A tryptophan lies on one strand of this site, close to a glutamate on another, in a surface made of strands and the loops around them. The target is an archaeal TFIIS-type domain-containing protein, possibly just one domain of it, and the binder is an antibody Fv. Every structure and binding outcome here comes from prediction, and none has been measured.

Target sequence: MVREKLNTRNRISNWMKVATREQVIRALRKVFEENRVISSQKRLRELVSSYLKKGEEVYHVSEERLRKLAIKEKLATVEIYSREGNPEKILAKCPVCGSNLDKIKNLTIWGGEVTIEYVCQTCGYWSGKKKRIPTKYVFHALSR

Starting binder: VH: QVQLQESGPGLVKPSETLSLTCTVSGYSITSDYHWNWIRQPFGKGLEWMGYINYEGITLFNPSLKNRVTISRDTSKNQFSLKLSSVTAADTAVYYCARTTERRAMAYWGQGTTVTVSS VL: DIQMTQSPSSLSASVGDRVTITCRASQDLKVFFNWYQQKPGKAPKLLIYYISRLESGVPSRFSGSGSGTDYTFTISSLQPEDIATYFCQQSGIFLRTFGGGTKLEIK

A model of the two together, with the target as the first chain:
């Protein structure tokens, strides 16, 4: 339910709340304890939203936030499927997890350096001279 | 399924150039991934030599410095290794291998032995 | 350059034993850490990628763990067919660096 307000008394101020970081992390931990493989961002969000709906409160959480927190908090690894995109751009941040990208360089025949790839050491995303566009994420729970 | 097969001379004289070819079937070397050369001296560990990726970009192990060249023939779906100025220390089994999206080498050729001897 | 120190260099164990092999890296490897098995006369075979993920078809007695600079490979109950040399590998930026290997033998 996506509404700011019901305008009658005692019914409510907000239909949806934004979950705190700690609430999301707790929900993610539970979801990954119960589900060793989650085959899409949509499914991950469905499971987390179901867990966060305790009692009468309904929480909104984006797929992107869930993905980034799951990786950052080391709750899951992600299997990334991608396609080649166009045009080339300088990448500052990983489009999957938001971490800094490492640049892989080679020397030119004139003695200078050229960036030939970008690699995310956190999640395994990588890009060549053309941007790689993520198309699917499969989440693998990290075992205890 | 993806298969890689190394081929080339088994014997190379010192100071000459070692030349090997990896023939790939079941997947186009221009579609994706990194296409690697790895060697293993007898009774010793594995040494990554370099790759050529699906875009044709190469990266070489700095320990081999200017001696390594990797190229491809996309019409034959092959990529090749040249190692110049060889010595007895270059005697090894040579493998070609392809990475996955996870940058792990899941597909290997059977290996070919190259001996450097007069 | 990333240096990989794998230990022990050789190991003898009995069938049914729990076997542990370690690998230490000169810097944090994040997620790009793999384990390979190589039987005599054969090419290496990928067992574990992303530190702890089993490659398809790999028996569940094999496992990996670790973080930062320290990584562990475990065989929970050694089988006769596990005689091989095992290699750790980093596959991060620039280089693909292998550890020196651990030769595993049955007593």
């Amino acid at each position: 339910m996506v509404r700011e307000k019901l305008n009658t008394r005692n019914r409510i101020s907000n239909w949806m709340k934004v979950a705190t970081r700690e609430q999301v992390i707790r929900a993610l931990r539970k979801v990954f304890e119960e589900n060793r493989v989650i085959s899409s961002q949509k499914r991950l969000r469905e499971l987390v939203s179901s867990y966060l709906k305790k009692g009468e409160e309904v929480y909104h959480v984006s797929e992107e936030r869930l993905r980034k927190l799951a990786i950052k908090e080391k709750l899951a690894t992600v299997e990334i499927y991608s396609r080649e995109g166009n045009p080339e751009k300088i990448l500052a941040k990983c489009p999957v997890c938001g971490s800094n990208l490492d640049k892989i360089k080679n020397l030119t025949i004139w003695g200078g350096e050229v960036t030939i790839e970008y690699v995310c050491q956190t999640c395994g995303y990588w890009s060549g001279k053309k941007k790689r566009i993520p198309t699917k994420y499969v989440f693998h729970a990290l075992s205890r | 399924q993806v298969q890689l097969q190394e081929s080339g001379p088994g014997l190379v004289k010192p100071s000459e150039t070692l030349s090997l070819t990896c023939t790939v079937s079941g997947y186009s070397i221009t579609s994706d991934y990194h296409w690697n050369w790895i060697r293993q001296p007898f009774g010793k560990g594995l040494e990554w030599m370099g790759y050529i990726n699906y875009e044709g970009i190469t990266l070489f192990n700095p320990s081999l410095k200017n001696r390594v060249t990797i190229s491809r023939d996309t019409s034959k779906n092959q990529f090749s290794l040249k190692l110049s100025s060889v010595t007895a220390a270059d005697t090894a089994v040579y493998y070609c291998a392809r990475t996955t999206e996870r940058r792990a080498m899941a597909y290997w050729g059977q290996g070919t032995t190259v001996t450097v001897s007069s | 350059d990333i240096q990989m120190t794998q230990s022990p260099s050789s190991l003898s164990a009995s069938v049914g034993d729990r076997v542990t092999i370690t690998c230490r890296a000169s810097q944090d490897l994040k997620v790009f850490f793999n384990w390979y098995q190589q039987k005599p006369g054969k090419a290496p075979k990928l067992l574990i990628y992303y530190i702890s993920r089993l490659e398809s078809g790999v028996p569940s007695r094999f496992s990996g763990s670790g973080s930062g600079t320290d990584y562990t490979f475990t065989i929970s109950s050694l089988q006769p067919e596990d005689i091989a040399t095992y290699f750790c590998q980093q596959s991060g930026i620039f280089l693909r660096t292998f550890g020196g290997g651990t030769k595993l033998e049955i007593k």

Numbering runs sequentially along each chain. Binder residues carry VH or VL, and all others, including that tryptophan, W126, and the glutamate, E117, are the target's.

## VL G92R

Does VL G92R compromise predicted recognition of the target? No, recognition is essentially unaffected. This CDR-L3 glycine only grazes target Q121, whereas arginine rests against it and hydrogen bonds to it through the binder's backbone. The pose also shifts, and VH R103 loses its salt bridge to E117 while VH N53 gains a hydrogen bond there. Gains and losses may cancel, and we keep the starting design.

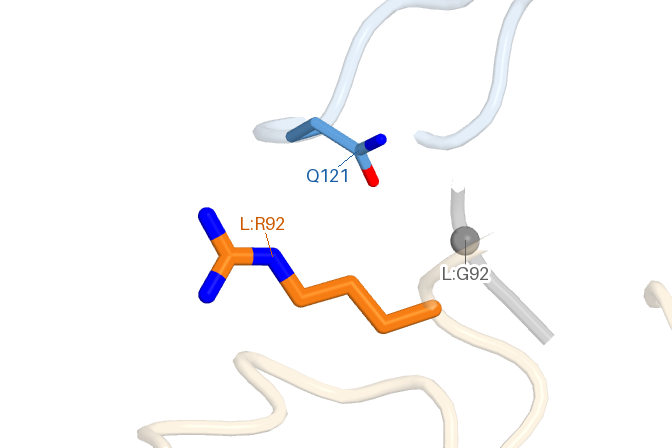
VL G92R beside target Q121, with the old side chain gray, the new one orange and target residues blue. In every panel, a dashed line is a polar contact in that particular model; the description keeps to bonds found in a majority of the models.

## VL F32N

Could I trouble you to judge whether VL F32N makes a better or a worse binder? A worse one, by prediction. The CDR-L1 phenylalanine lies against target V119, Q121 and G124. With asparagine, the complex cannot be placed reliably, perhaps because a small polar amide cannot cover that patch.

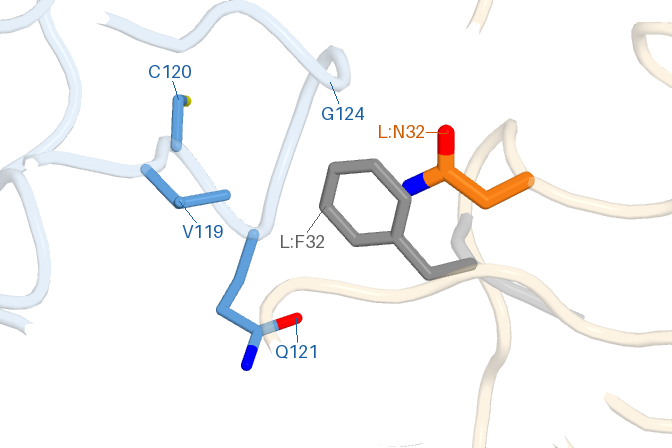
VL F32N with target V119, C120, Q121 and G124.

## VL F94P

Would swapping in the VL F94P mutant improve predicted binding? No, it is a lateral move. In CDR-L3, phenylalanine just brushes target I104 and K105, while proline settles against I104. That small hydrophobic contact brings no clear benefit, so phenylalanine stays.

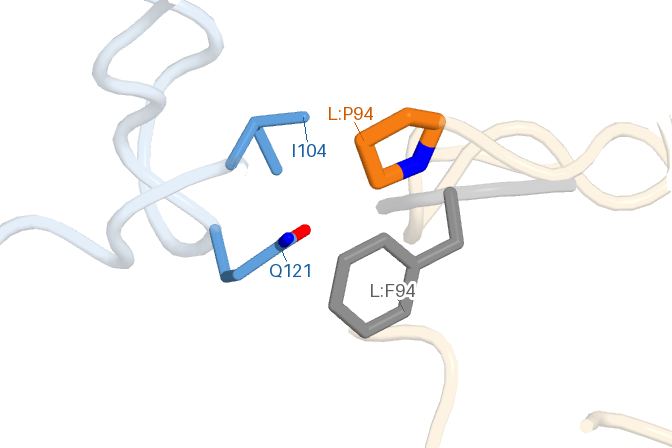
VL F94P with target I104 and Q121, the old binder laid onto the new pose.

## VL F94I

Is predicted binding lost with VL F94I? No, it is preserved. Isoleucine skims target I104, much as phenylalanine does. At this stage the position seems to accept quite different nonpolar shapes, and we leave it alone.

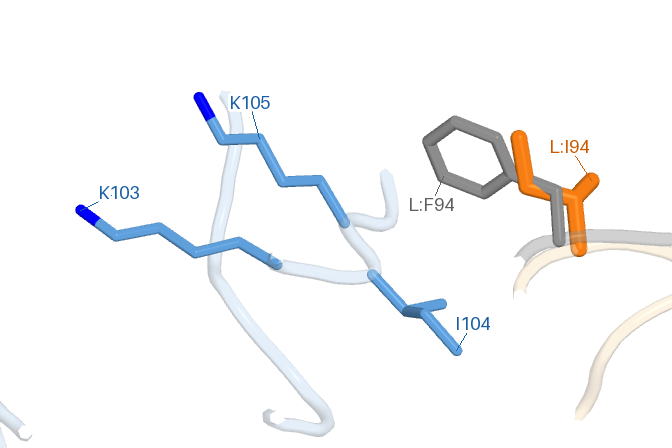
VL F94I with target K103, I104 and K105.

## VL F32T

Does VL F32T compromise recognition? Yes, it is predicted to suffer. Where phenylalanine covers target V119, Q121 and G124, threonine leaves the binder without a dependable pose. Its methyl group is probably a poor substitute for a broad ring.

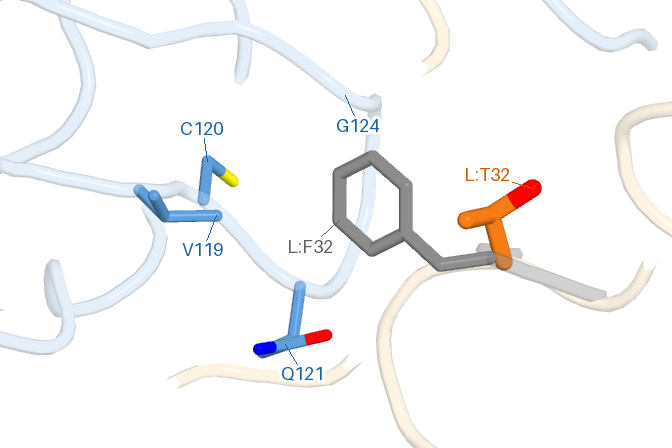
VL F32T with target V119, C120, Q121 and G124, the mutant laid onto the earlier design's pose.

## VL F32H

And does VL F32H give a better or a worse binder? The modelled binder is worse, and its placement is uncertain. Histidine is aromatic, but smaller and more polar than phenylalanine. Taken with asparagine and threonine, this suggests that the patch around target V119 prefers a large hydrophobic face, so VL F32 stays.

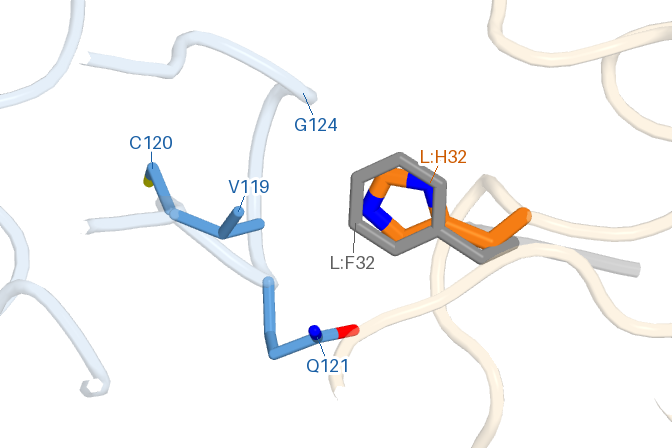
VL F32H with target V119, C120, Q121 and G124.

## VH Y51F

Would switching to VH Y51F improve our binder? No, predicted binding is comparable. The CDR-H2 tyrosine hydrogen bonds to target E117, and without the hydroxyl the ring only grazes I116 and E117. That bond appears dispensable, possibly because VH H34 and VH R103 also serve the glutamate. We keep tyrosine.

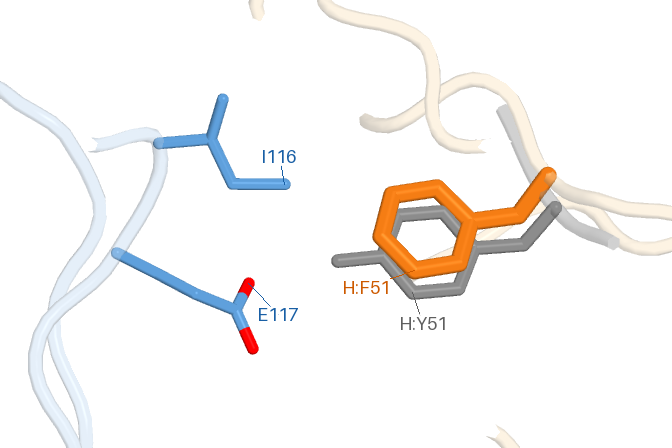
VH Y51F with target I116 and E117.

## VH I57A

Is binding lost with VH I57A? No, it is predicted to improve. Isoleucine in CDR-H2 touches target I116 and K129. Alanine keeps only I116, and nearby VH E55 now lies against G128. Less bulk may let the loop sit closer to the target. This mutant becomes the best design so far.

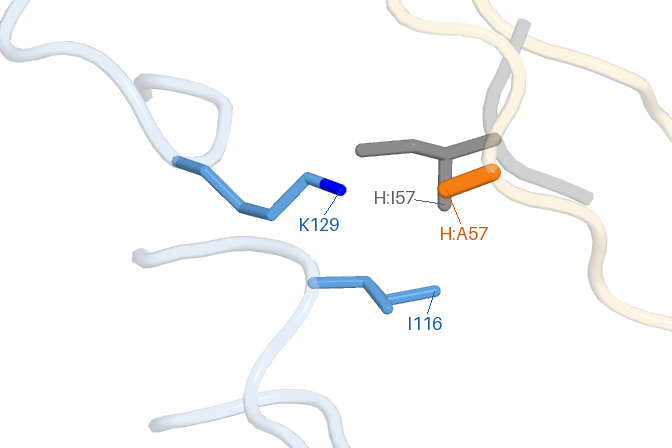
VH I57A with target I116 and K129.

## VL Y49F

Does VL Y49F compromise recognition? No, the prediction hardly moves. This framework tyrosine only brushes target E79, and phenylalanine makes no lasting contact. The hydroxyl seems to contribute little in this design, and the mutation is not carried forward.

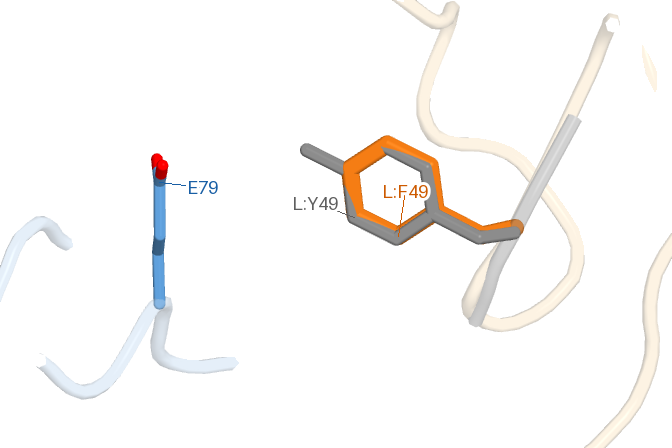
VL Y49F with target E79.

## VL G92Y

Would you expect a better or a worse binder from VL G92Y? The prediction is a better one. Glycine has no stable contact here, while tyrosine leans on target Q121. VL V31 also gains T77 and VL Y50 bonds to the backbone of V78, although VL F32 leaves Q121 and VH R103 leaves W126.

Arginine reached Q121 in the starting design without benefit, so touching it is not enough. The flat ring, or the rearrangement around it, may make the difference. We carry VL G92Y forward alongside VH I57A.

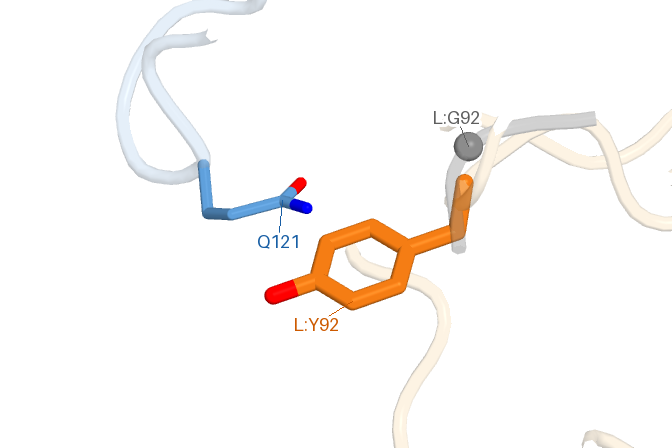
VL G92Y with target Q121, the old binder laid onto the new pose.

## VH N53S

Would trading the best design so far for its VH N53S mutant be an improvement? No, it is a large predicted setback. The CDR-H2 asparagine hydrogen bonds to target E117, which the shorter serine scarcely reaches. VH Y54 also loses its bond to the backbone of G128, and VH S31 and VH D32 lose contacts with R132. The amide probably helps position this whole part of the interface, so it stays.

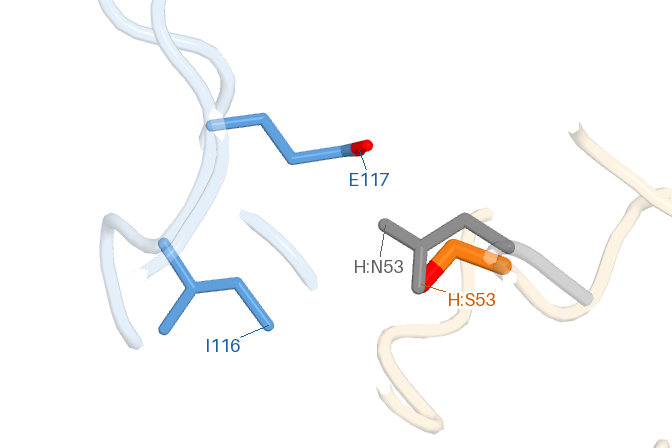
VH N53S with target I116 and E117.

## VH L59D

Is binding lost with VH L59D? Yes, predicted binding falls sharply. Leucine in CDR-H2 rests on target I116, and with aspartate no reliable pose emerges. A carboxylate beside a hydrophobic side chain would give up water with little in return, a likely reason to keep leucine.

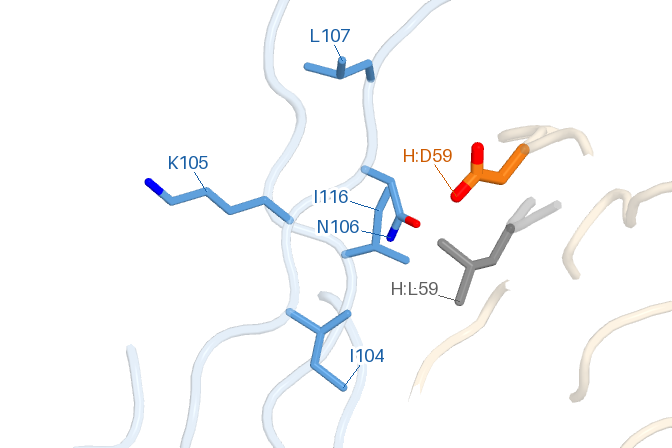
VH L59D with target I104, K105, N106, L107 and I116.

## VL R53F

Does VL R53F compromise recognition? No, predicted recognition improves. The CDR-L2 arginine bonds to the backbone of target A141, but sits near the equally positive R36. Phenylalanine lies against R36, V37 and H140, while VL Y49 gains a hydrogen bond to H140 and VL S52 gains one to R36. Both relief of repulsion and the ring's fit may help. The mutation joins the best design so far.

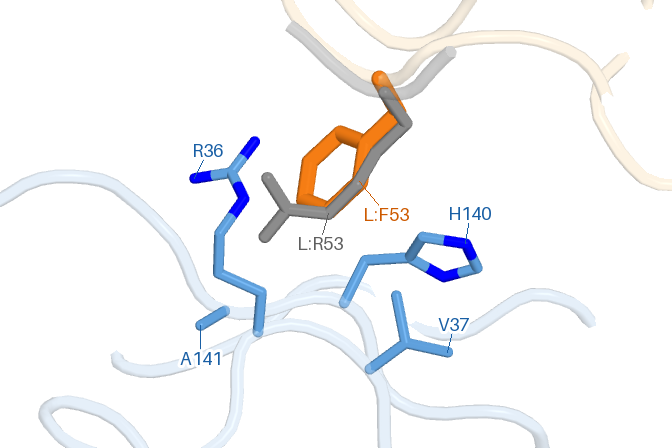
VL R53F with target R36, V37, H140 and A141.

## VL F53T

Now, does VL F53T make this binder better or worse? Worse, according to the prediction. Threonine keeps target H140 but loses R36 and V37, and both VL Y49 and VL Y50 part from H140. New contacts around Q121 do not compensate. Since threonine is also uncharged, phenylalanine probably offers more than relief of repulsion, and we retain it.

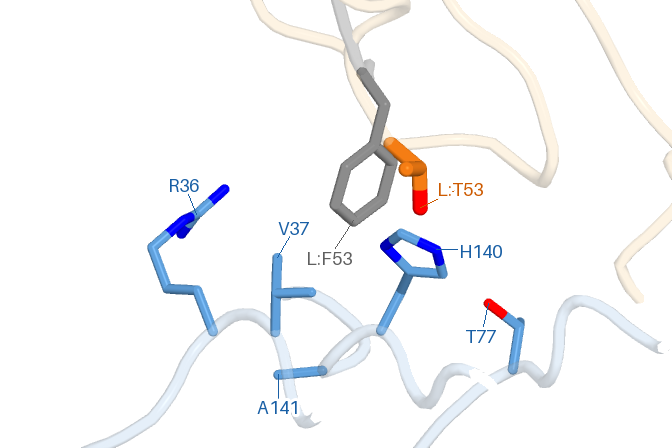
VL F53T with target R36, V37, T77, H140 and A141.

## VH E55W

Would adopting VH E55W improve on the best design so far? No, it is a computed setback. Although close to the negative target E84, this CDR-H2 glutamate lies along G128 and K129 and bonds to the backbone of K129 and K130. Tryptophan instead touches E117, W126 and G128, with neighboring contacts reshuffled. The added surface apparently cannot replace those backbone bonds, so glutamate stays.

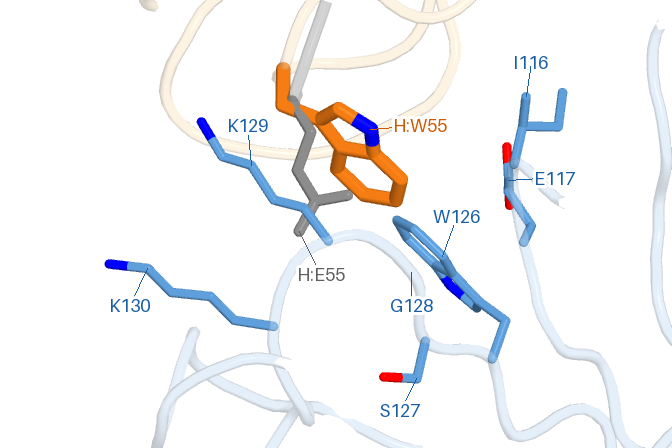
VH E55W with target I116, E117, W126, S127, G128, K129 and K130.

## VL Y49Q

Is binding lost with VL Y49Q? Yes, the predicted decline is large. By now this framework tyrosine both rests on target H140 and hydrogen bonds to it, and glutamine leaves the pose unresolved. Phenylalanine was tolerated earlier, which points to the ring, though that was before the H140 bond formed. Tyrosine remains.

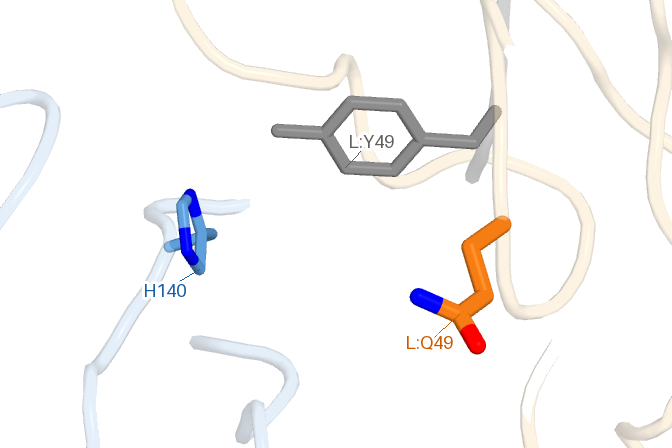
VL Y49Q with target H140.

## VH D32G

Does VH D32G compromise recognition? No, predicted recognition is about the same. The CDR-H1 aspartate forms a salt bridge with target R132, which glycine hardly contacts. The contacts do not explain this tolerance, though salt bridges in water often add little net stability. Aspartate is kept.

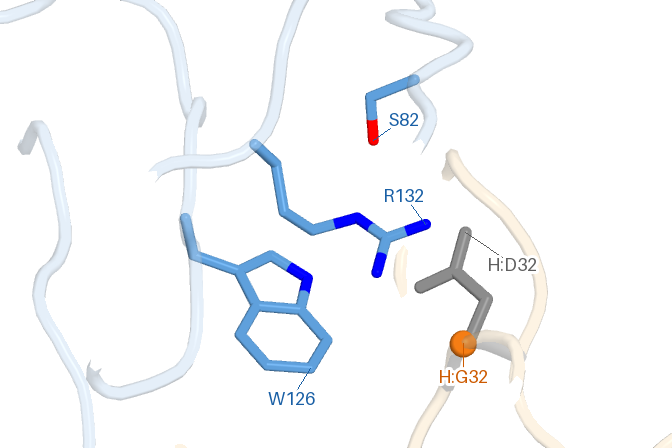
VH D32G with target S82, W126 and R132.

## The resulting design

The best design overall combines VH I57A, VL G92Y and VL R53F. It is predicted to bind far better than the starting design, with a confidently modelled interface.

Final binder: VH: QVQLQESGPGLVKPSETLSLTCTVSGYSITSDYHWNWIRQPFGKGLEWMGYINYEGATLFNPSLKNRVTISRDTSKNQFSLKLSSVTAADTAVYYCARTTERRAMAYWGQGTTVTVSS VL: DIQMTQSPSSLSASVGDRVTITCRASQDLKVFFNWYQQKPGKAPKLLIYYISFLESGVPSRFSGSGSGTDYTFTISSLQPEDIATYFCQQSYIFLRTFGGGTKLEIK

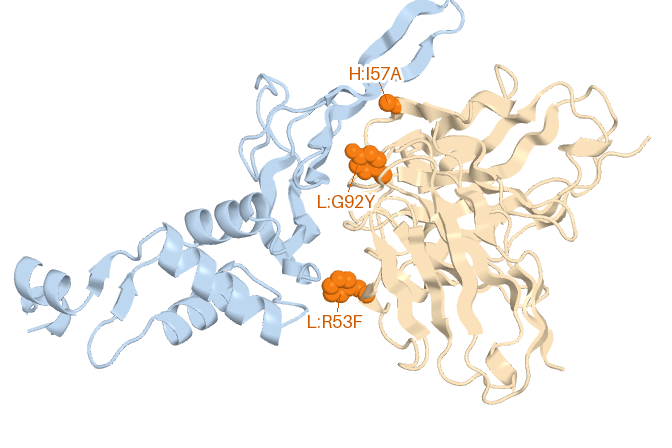
The whole final complex, with the target pale blue, the binder pale orange and side chains that differ from the start as orange spheres.

## What the target wants

On the VH side, the predictions favor an amide at VH 53 that reaches target E117, and a glutamate at VH 55 that bonds to the backbone of K129 and K130. Target I116 suits a hydrophobic leucine at VH 59 beside a small alanine at VH 57.

On the VL side, they favor aromatic rings: phenylalanine at VL 53 against target R36, V37 and H140, tyrosine at VL 49 against H140, and tyrosine at VL 92 against Q121. Phenylalanine is also preferred at VL 32, although that was tested only in the starting design, and its contacts later recede.

The VH Y51 hydroxyl and the VH D32 salt bridge look optional. VL 94 accepts other nonpolar residues early on, though its phenylalanine ends up against target I104, E117 and W126.

The predictions argue against shortening VH N53, putting an acid at VH 59, adding bulk at VH 55 or VH 57, placing a positive charge at VL 53 beside target R36, and trading the rings at VL 32, VL 49 or VL 53 for smaller polar side chains.